The target is an acyl-CoA thioester hydrolase from Camelimonas.

Target sequence: MTRIRDIPGRMALDAYPFSIVIRATYGDLDANHHINNVALVRFVEETTASLNMRVFGEDAIVRPSGGVQLLTAAVSIDFVAQGFYPGDITAAAGIAHLGRTSFVYASALFQPGRCVAVAHSTLVYARDGAGVAVPDDVRHAMQAFLLKS

Starting minibinder sequence: HHHHRDDRLSRERRQIRTDGRVLLIVAEFLAKVDPAEFARNADEYAEAFEERFRSAGLNFTVEIEADDDDDDDDGFPNISIRVVRRPNDDDD

Here is the predicted structure of the unmutated complex.
């Protein structure tokens, strides 16, 4: 299994063209007073949802219409280091690969001086359960979010 | 191209909702088990995740790899989880 953390640039914040700041809460802690893995997964999901809204439009993600879906073909996540509270997470994302009907989001969670987690999500632009070509306007919007390398 | 609208709409509706929760299902198991025990029993938990997905109507393969802590500065096992949708090939 090829780990995401071993791909050059995935653990470097400056490789990602998009980021948000997420504040960890006390309820996000595990029994050892570190940010638990459930919270880390929610942060990844929030970050990729934010990028989806930039690429497809907020209404398309919040109130989908027209019978188009983003189907998950694969998800990978590496839990690399523990996150600490109190503190903010810098949650970064970008596009690692852009195909005809599919694309890969890369994401990573950071605190000062550390990468806490890295992830890939492979999504298919689909209609009636079958992949269809990503529309040209969406494909153009995605260019701004390609990973820097 | 053809339409089997009733079956497709029902199946796609469930996939849309479930696809948005793939990592969260995996994280639910992580929350229930000590990370070190989870890492030591990764293959058994991968099979449990696959069954959990199947009970939710999802056909995924789960692969879990844990690198041990021999260099742990904090006792935290490095865990890698990969979840991949399988083509539906089980005709029962």
């Amino acid at each position: 299994m090829t780990r995401i953390r071993d791909i050059p640039g995935r653990m470097a914040l400056d490789a990602y063209p998009f980021s948000i700041v997420i504040r960890a809460t006390y309820g996000d802690l595990d029994a050892n007073h570190h940010i638990n893995n459930v919270a880390l997964v929610r942060f990844v999901e929030e970050t990729t949802a934010s990028l989806n809204m930039r690429v497809f439009g907020e209404d398309a993600i919040v109130r989908p219409s027209g019978g188009v879906q983003l189907l998950t073909a694969a998800v990978s996540i590496d839990f690399v280091a523990q996150g600490f509270y109190p503190g903010d997470i810098t949650a970064a994302a970008g596009i690692a690969h852009l195909g005809r009907t599919s694309f890969v989001y890369a994401s990573a969670l950071f605190q000062p001086g550390r990468c806490v987690a890295v992830a890939h999500s492979t999504l298919v632009y689909a209609r009636d359960g079958a992949g269809v070509a990503v529309p040209d306007d969406v494909r153009h919007a995605m260019q701004a979010f390609l990973l820097k390398s | 191209h053809h339409h089997h609208r009733d079956d497709r709409l029902s199946r796609e509706r469930r996939q849309i909702r479930t696809d948005g929760r793939v990592l969260l299902i995996v994280a639910e198991f992580l929350a229930k088990v000590d990370p070190a025990e989870f890492a030591r029993n990764a293959d058994e938990y991968a099979e449990a995740f696959e069954e959990r997905f199947r009970s939710a109507g999802l056909n995924f393969t789960v692969e879990i790899e844990a690198d041990d802590d021999d260099d742990d500065d904090d006792g935290f096992p490095n865990i890698s989880i990969r979840v991949v949708r399988r083509p539906n090939d089980d005709d029962d």

The structures and binding effects that follow, however plausible, are computed predictions and have not been measured.

We begin with F76T, taking the starting design as our reference. With this mutation, the binder is expected to bind about as tightly. In a binder loop, F76 rests against the target's F79, A81 and Q82. Threonine replaces that packing with a hydrogen bond to Q82, and the binder shifts and finds new contacts through its first helix, which may offset the loss. We keep the reference.

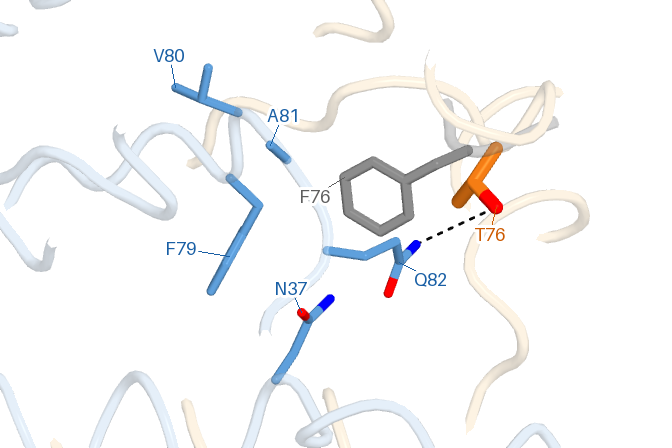
F76T near target F79, A81 and Q82, with the old side chain gray, the new one orange and target residues blue. These views use one predicted model apiece and draw its polar contacts as dashes; some don't hold up in repeat predictions, and the text doesn't count them.

According to the prediction, V22R+L30V+F76I makes the binder worse at holding the target. In the first helix, arginine 22 loses valine's contacts with target T72 and V75, and the shortened residue 30 reaches target N37 but no longer F79. In the loop, isoleucine only grazes target Q82. The pose moves, and lost packing is a likely cause.

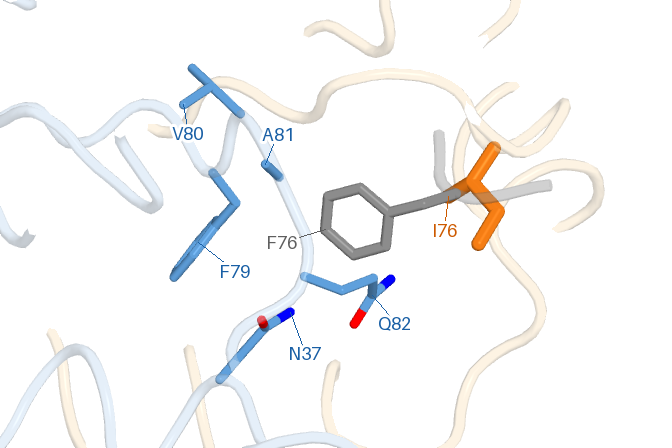
F76I beside target F79, A81 and Q82.

Now I16Q: predicted binding improves over the reference. In the first helix, isoleucine has no lasting contact with the target, whereas glutamine's amide hydrogen-bonds to target Q69. Elsewhere, binder R21 and D69 form salt bridges with target E45 and R5, and binder E28 meets target V38, so the benefit may be partly indirect. This mutant becomes the reference.

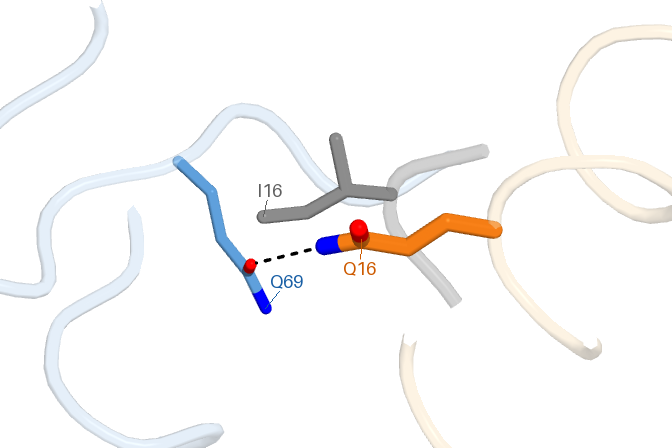
I16Q with target Q69.

Next we assess Q16H+L23E+V83I, whose modelled binding is weaker than the reference's. Histidine 16 trades target Q69 for P64 and G67. In the same helix, L23 lies on a hydrophobic patch, target V41, V75 and I77, which glutamate hardly reaches and where its charge is probably unwelcome. In the binder's second strand, isoleucine 83 keeps the backbone bond to target V75 but loses the packing. The pose shifts, and we adopt none of these.

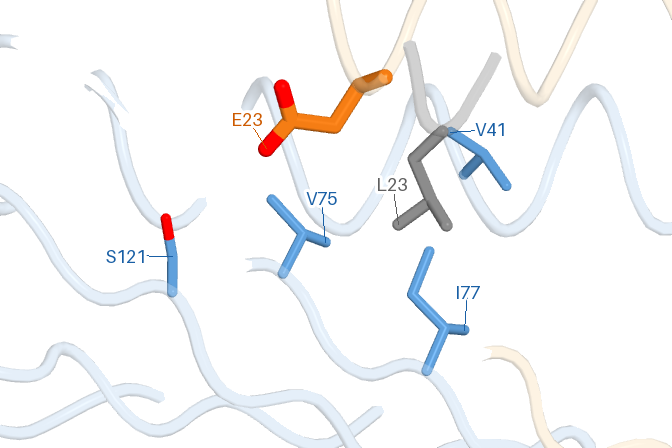
L23E among target V41, V75, I77 and S121.

With L23S+E65V+R82F, the binder is expected to bind far less tightly. Serine 23 leaves the hydrophobic patch to hydrogen-bond with target E45. Valine 65, in the first strand, loses touch with target M1, and phenylalanine 82, in the second, gives up arginine's hydrogen bond to the backbone of target T2. Any of these losses could contribute.

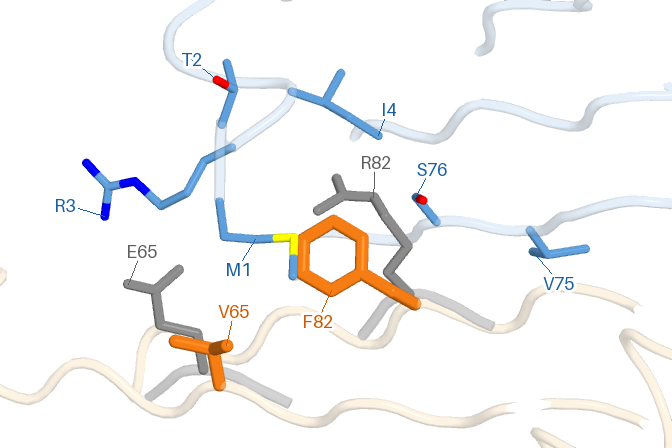
R82F and E65V near target M1, T2 and S76.

The prediction has D19E+L24F+I79V making the binder worse at holding the target. Residue 19 still only brushes target T72, and residue 79 keeps its backbone bond to target F79. In the first helix, phenylalanine 24 leans on target V38 where leucine leans on V41. The binder's links from Q16 to target Q69 and from D69 to target R5 also disappear, perhaps adding to the cost.

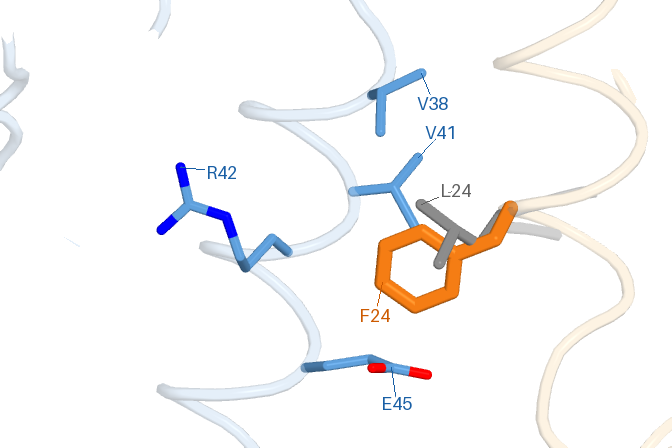
L24F with target V38, V41, R42 and E45.

For L23F+L24I+E28I, computed binding deteriorates sharply. Phenylalanine 23 covers the hydrophobic patch and extends to target V44 and E45, but the isoleucines at 24 and 28 lose target V41 and V38, respectively. Broader contact at one position apparently cannot make up for losses along the helix, though we cannot separate the three mutations.

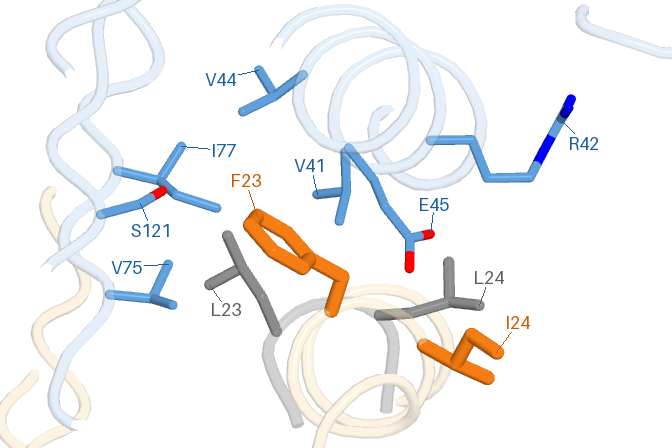
L23F and L24I near target V41, V44, E45, V75 and I77.

Here is L24F alone, and its predicted binding is weaker than the reference's. The ring touches both V38 and V41 on the target, where leucine touches only V41. Yet binder Q16, E63 and D69 lose their contacts with target Q69, M1 and R5. The bulkier side chain may disturb how the rest of the binder sits, so leucine stays.

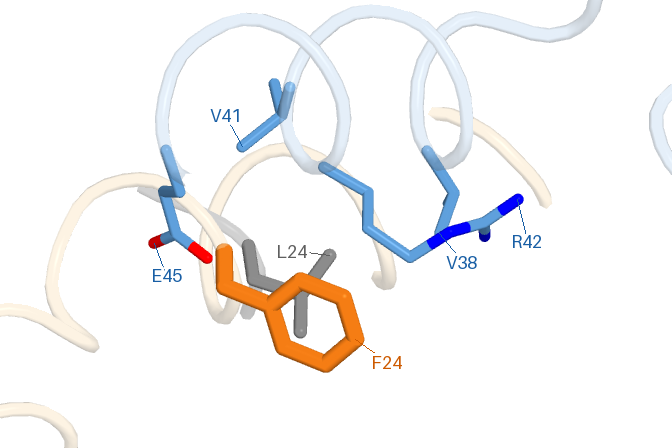
L24F against target V38 and V41.

With L23T+E65Q+R85K, we expect the binder to bind less tightly. Threonine 23, small and polar, exchanges the hydrophobic patch for target E45, while glutamine 65 still meets target M1. In the second strand, lysine 85 stays paired with target A73 but lacks arginine's hydrogen bond to the backbone of target T72. The changes at 23 and 85 look the likelier causes.

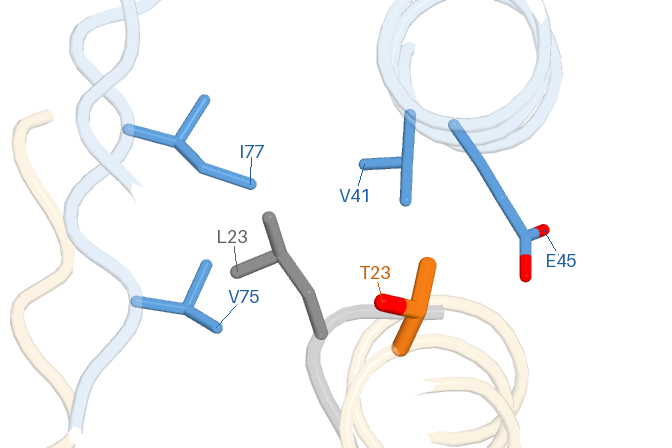
L23T with target V41, E45, V75 and I77.

By the prediction, D72T leaves the binder about as good at holding the target. This loop aspartate only skims target Q82, and threonine makes no persistent contact, so there seems little to lose. Binder F76 settles against Q82 without a clear benefit. The I16Q design remains our reference.

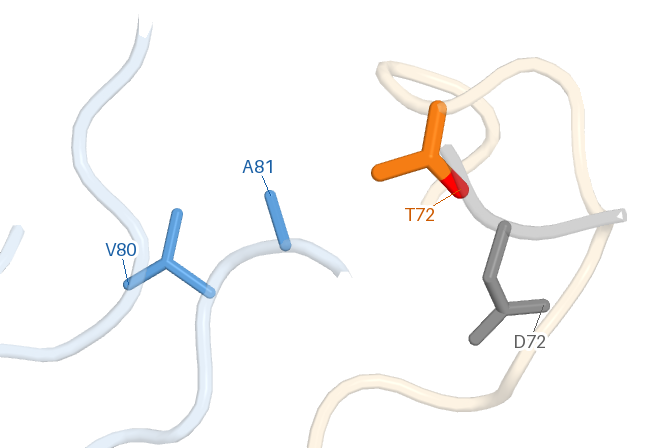
D72T near target V80 and A81, with the old binder laid onto the new pose.

Then F76M: modelled binding holds steady. In this reference, the phenylalanine has only light contact with target N37 and Q82, and methionine has equally light contact with Q82. The hydrogen bond to target Q69 and the salt bridges to E45 and R5 drop out, so the contacts do not fully explain the tie. We keep phenylalanine.

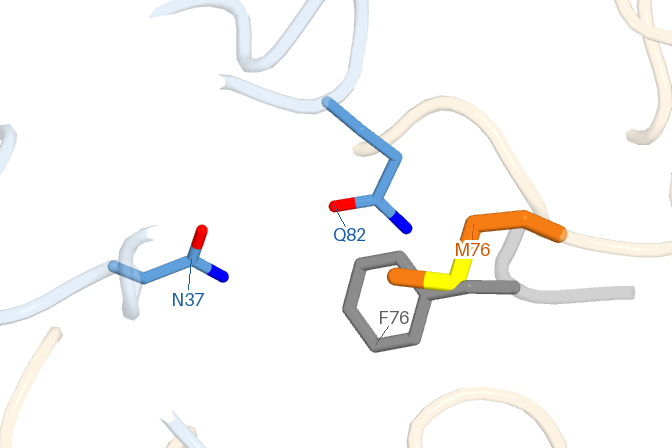
F76M beside target N37 and Q82.

We turn to V26I+P35G+D68I, whose computed binding is stronger than the reference's. These positions lie in the first helix, the second helix and a loop, and none makes a stable target contact before or after. Binder F76 now nestles against target V80, A81 and Q82, while the salt bridges from binder R21 and D69 are lost. An indirect effect on the binder's shape is plausible, but the contacts do not settle the cause. All three mutations join I16Q in the new reference.

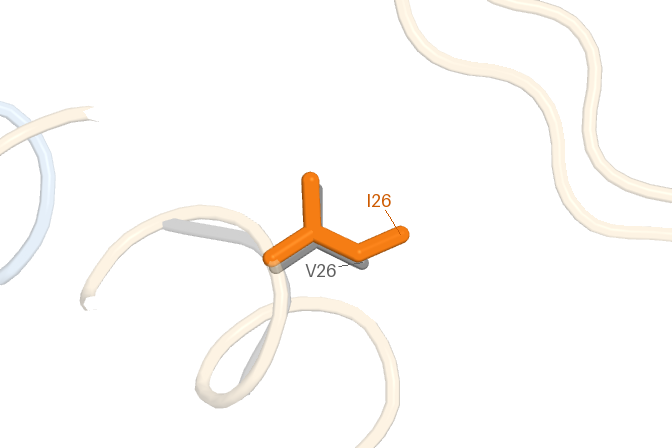
V26I, with no target residue close enough to be drawn.

With L23F+N78E+R82N, the binder is expected to bind less tightly than this new reference. Locally, the chemistry looks reasonable: phenylalanine 23 spreads over more of the target, glutamate 78 forms salt bridges with target R3 and R5, and asparagine 82 hydrogen-bonds to target S76. But the binder moves, and its L24, E28 and V83 lose their packing against target V41, V38 and V75. Those losses may outweigh the gains.

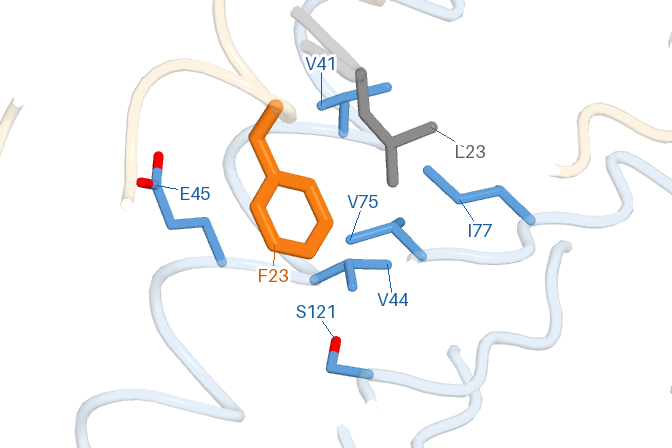
L23F among target V41, V44, E45, V75 and I77.

According to the prediction, R13E+L23F+I79S weakens the binder's hold. Helix residue 13 has no regular target partner with either charge. Phenylalanine 23 gains target V41, V44 and E45 but leaves I77, and binder L24 and E28 again lose their packing. In the second strand, serine 79 retains the backbone bond to target F79 without isoleucine's side-chain contact, another possible cost.

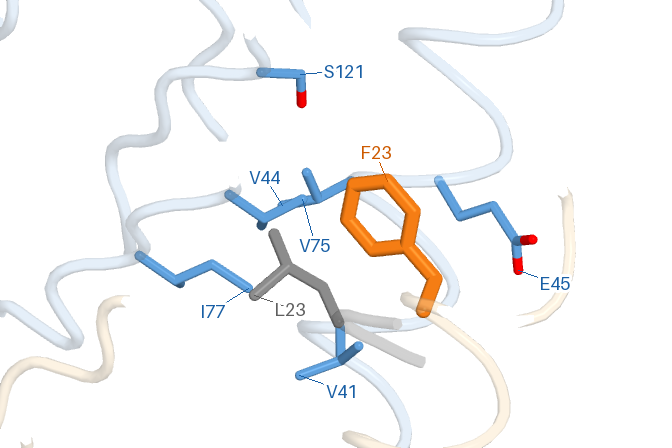
L23F near target V41, V44, E45 and V75, with the old binder laid onto the new pose.

For D73P+I79S+R82N, predicted binding falls far below the reference. Loop residue 73 has no sustained target contact in either form, and asparagine 82 again hydrogen-bonds to target S76. Serine 79 loses the packing against target F79, and the pose changes, with binder L24, E28 and V83 also losing packing. This mutant alone cannot tell us which mutation matters most.

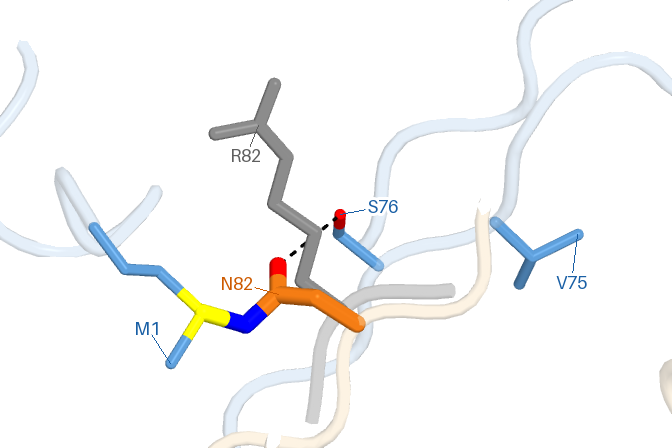
R82N with target M1, V75 and S76.

Consider I79S by itself, whose modelled binding is far weaker than the reference's. The backbone bond to target F79 survives, but serine offers little nonpolar surface to an aromatic neighbor, and the packing goes. Binder L24, A27 and E28 also lose contacts with target V41 or V38, suggesting that isoleucine helps seat the helix as well. Since R13E+L23F+I79S suffers less, one or both of its other mutations may partly compensate.

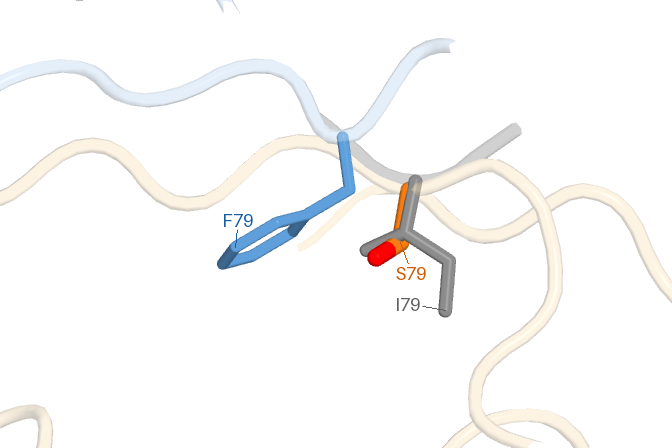
I79S beside target F79.

With V83L, the binder is expected to bind much less tightly. Valine both pairs with the backbone of target V75 and packs against it, while leucine keeps only the pairing. The pose shifts, binder L23 slides from target I77 toward V41 and E45, and binder L24 and E28 lose their packing. Isoleucine at 83 also loses the V75 packing in the earlier combination, so this site may have little room beyond valine.

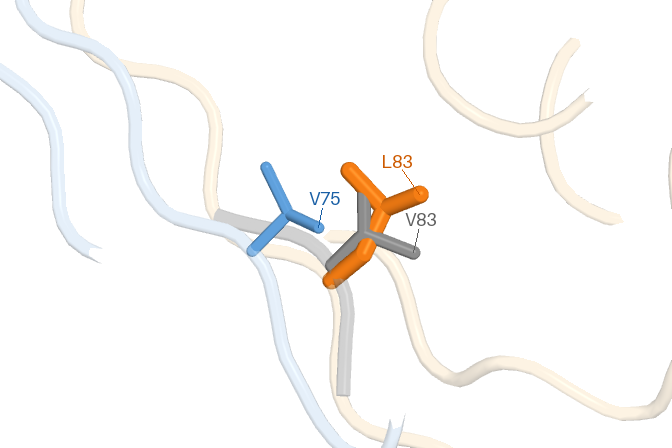
V83L beside target V75.

The best design overall is therefore I16Q+V26I+P35G+D68I, which is predicted to bind better than the start and has a confidently modelled interface.

Final sequence: HHHHRDDRLSRERRQQRTDGRVLLIIAEFLAKVDGAEFARNADEYAEAFEERFRSAGLNFTVEIEADIDDDDDDGFPNISIRVVRRPNDDDD

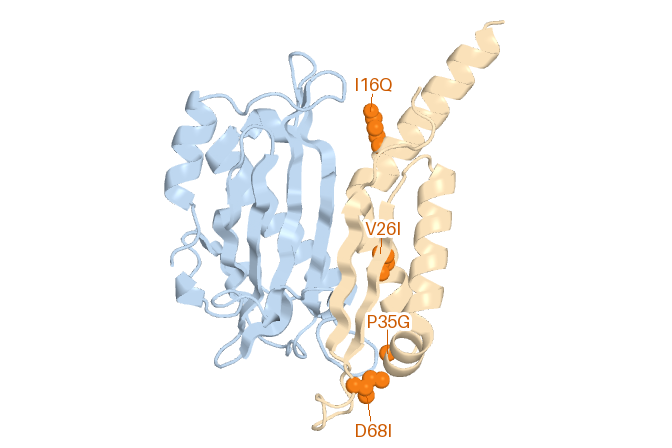
The final complex, with the target pale blue, the binder pale orange and side chains that differ from the start as orange spheres.

So what does this target want? The predictions favor a binder strand whose residues 79, 81, 83 and 85 pair through their backbones with target F79, I77, V75 and A73. Side chains matter too: single mutations argue strongly for hydrophobic isoleucine over serine at 79, and for compact valine over leucine at 83.

Alongside that strand, they favor a helix presenting L23 to target V75 and I77, with L24, A27, E28 and L30 lying along target N37, V38 and V41. Leucine is preferred to phenylalanine at 24 and is the safest choice at 23, although replacements there appear only in combinations. Glutamine at 16, within reach of target Q69, helps, as does the V26I+P35G+D68I set. Loop position 76 tolerates threonine or methionine.

The predictions advise against polar residues on the hydrophobic patch, extra bulk at binder positions 24 and 83, and new local contacts that come at the expense of packing along the helix and strand.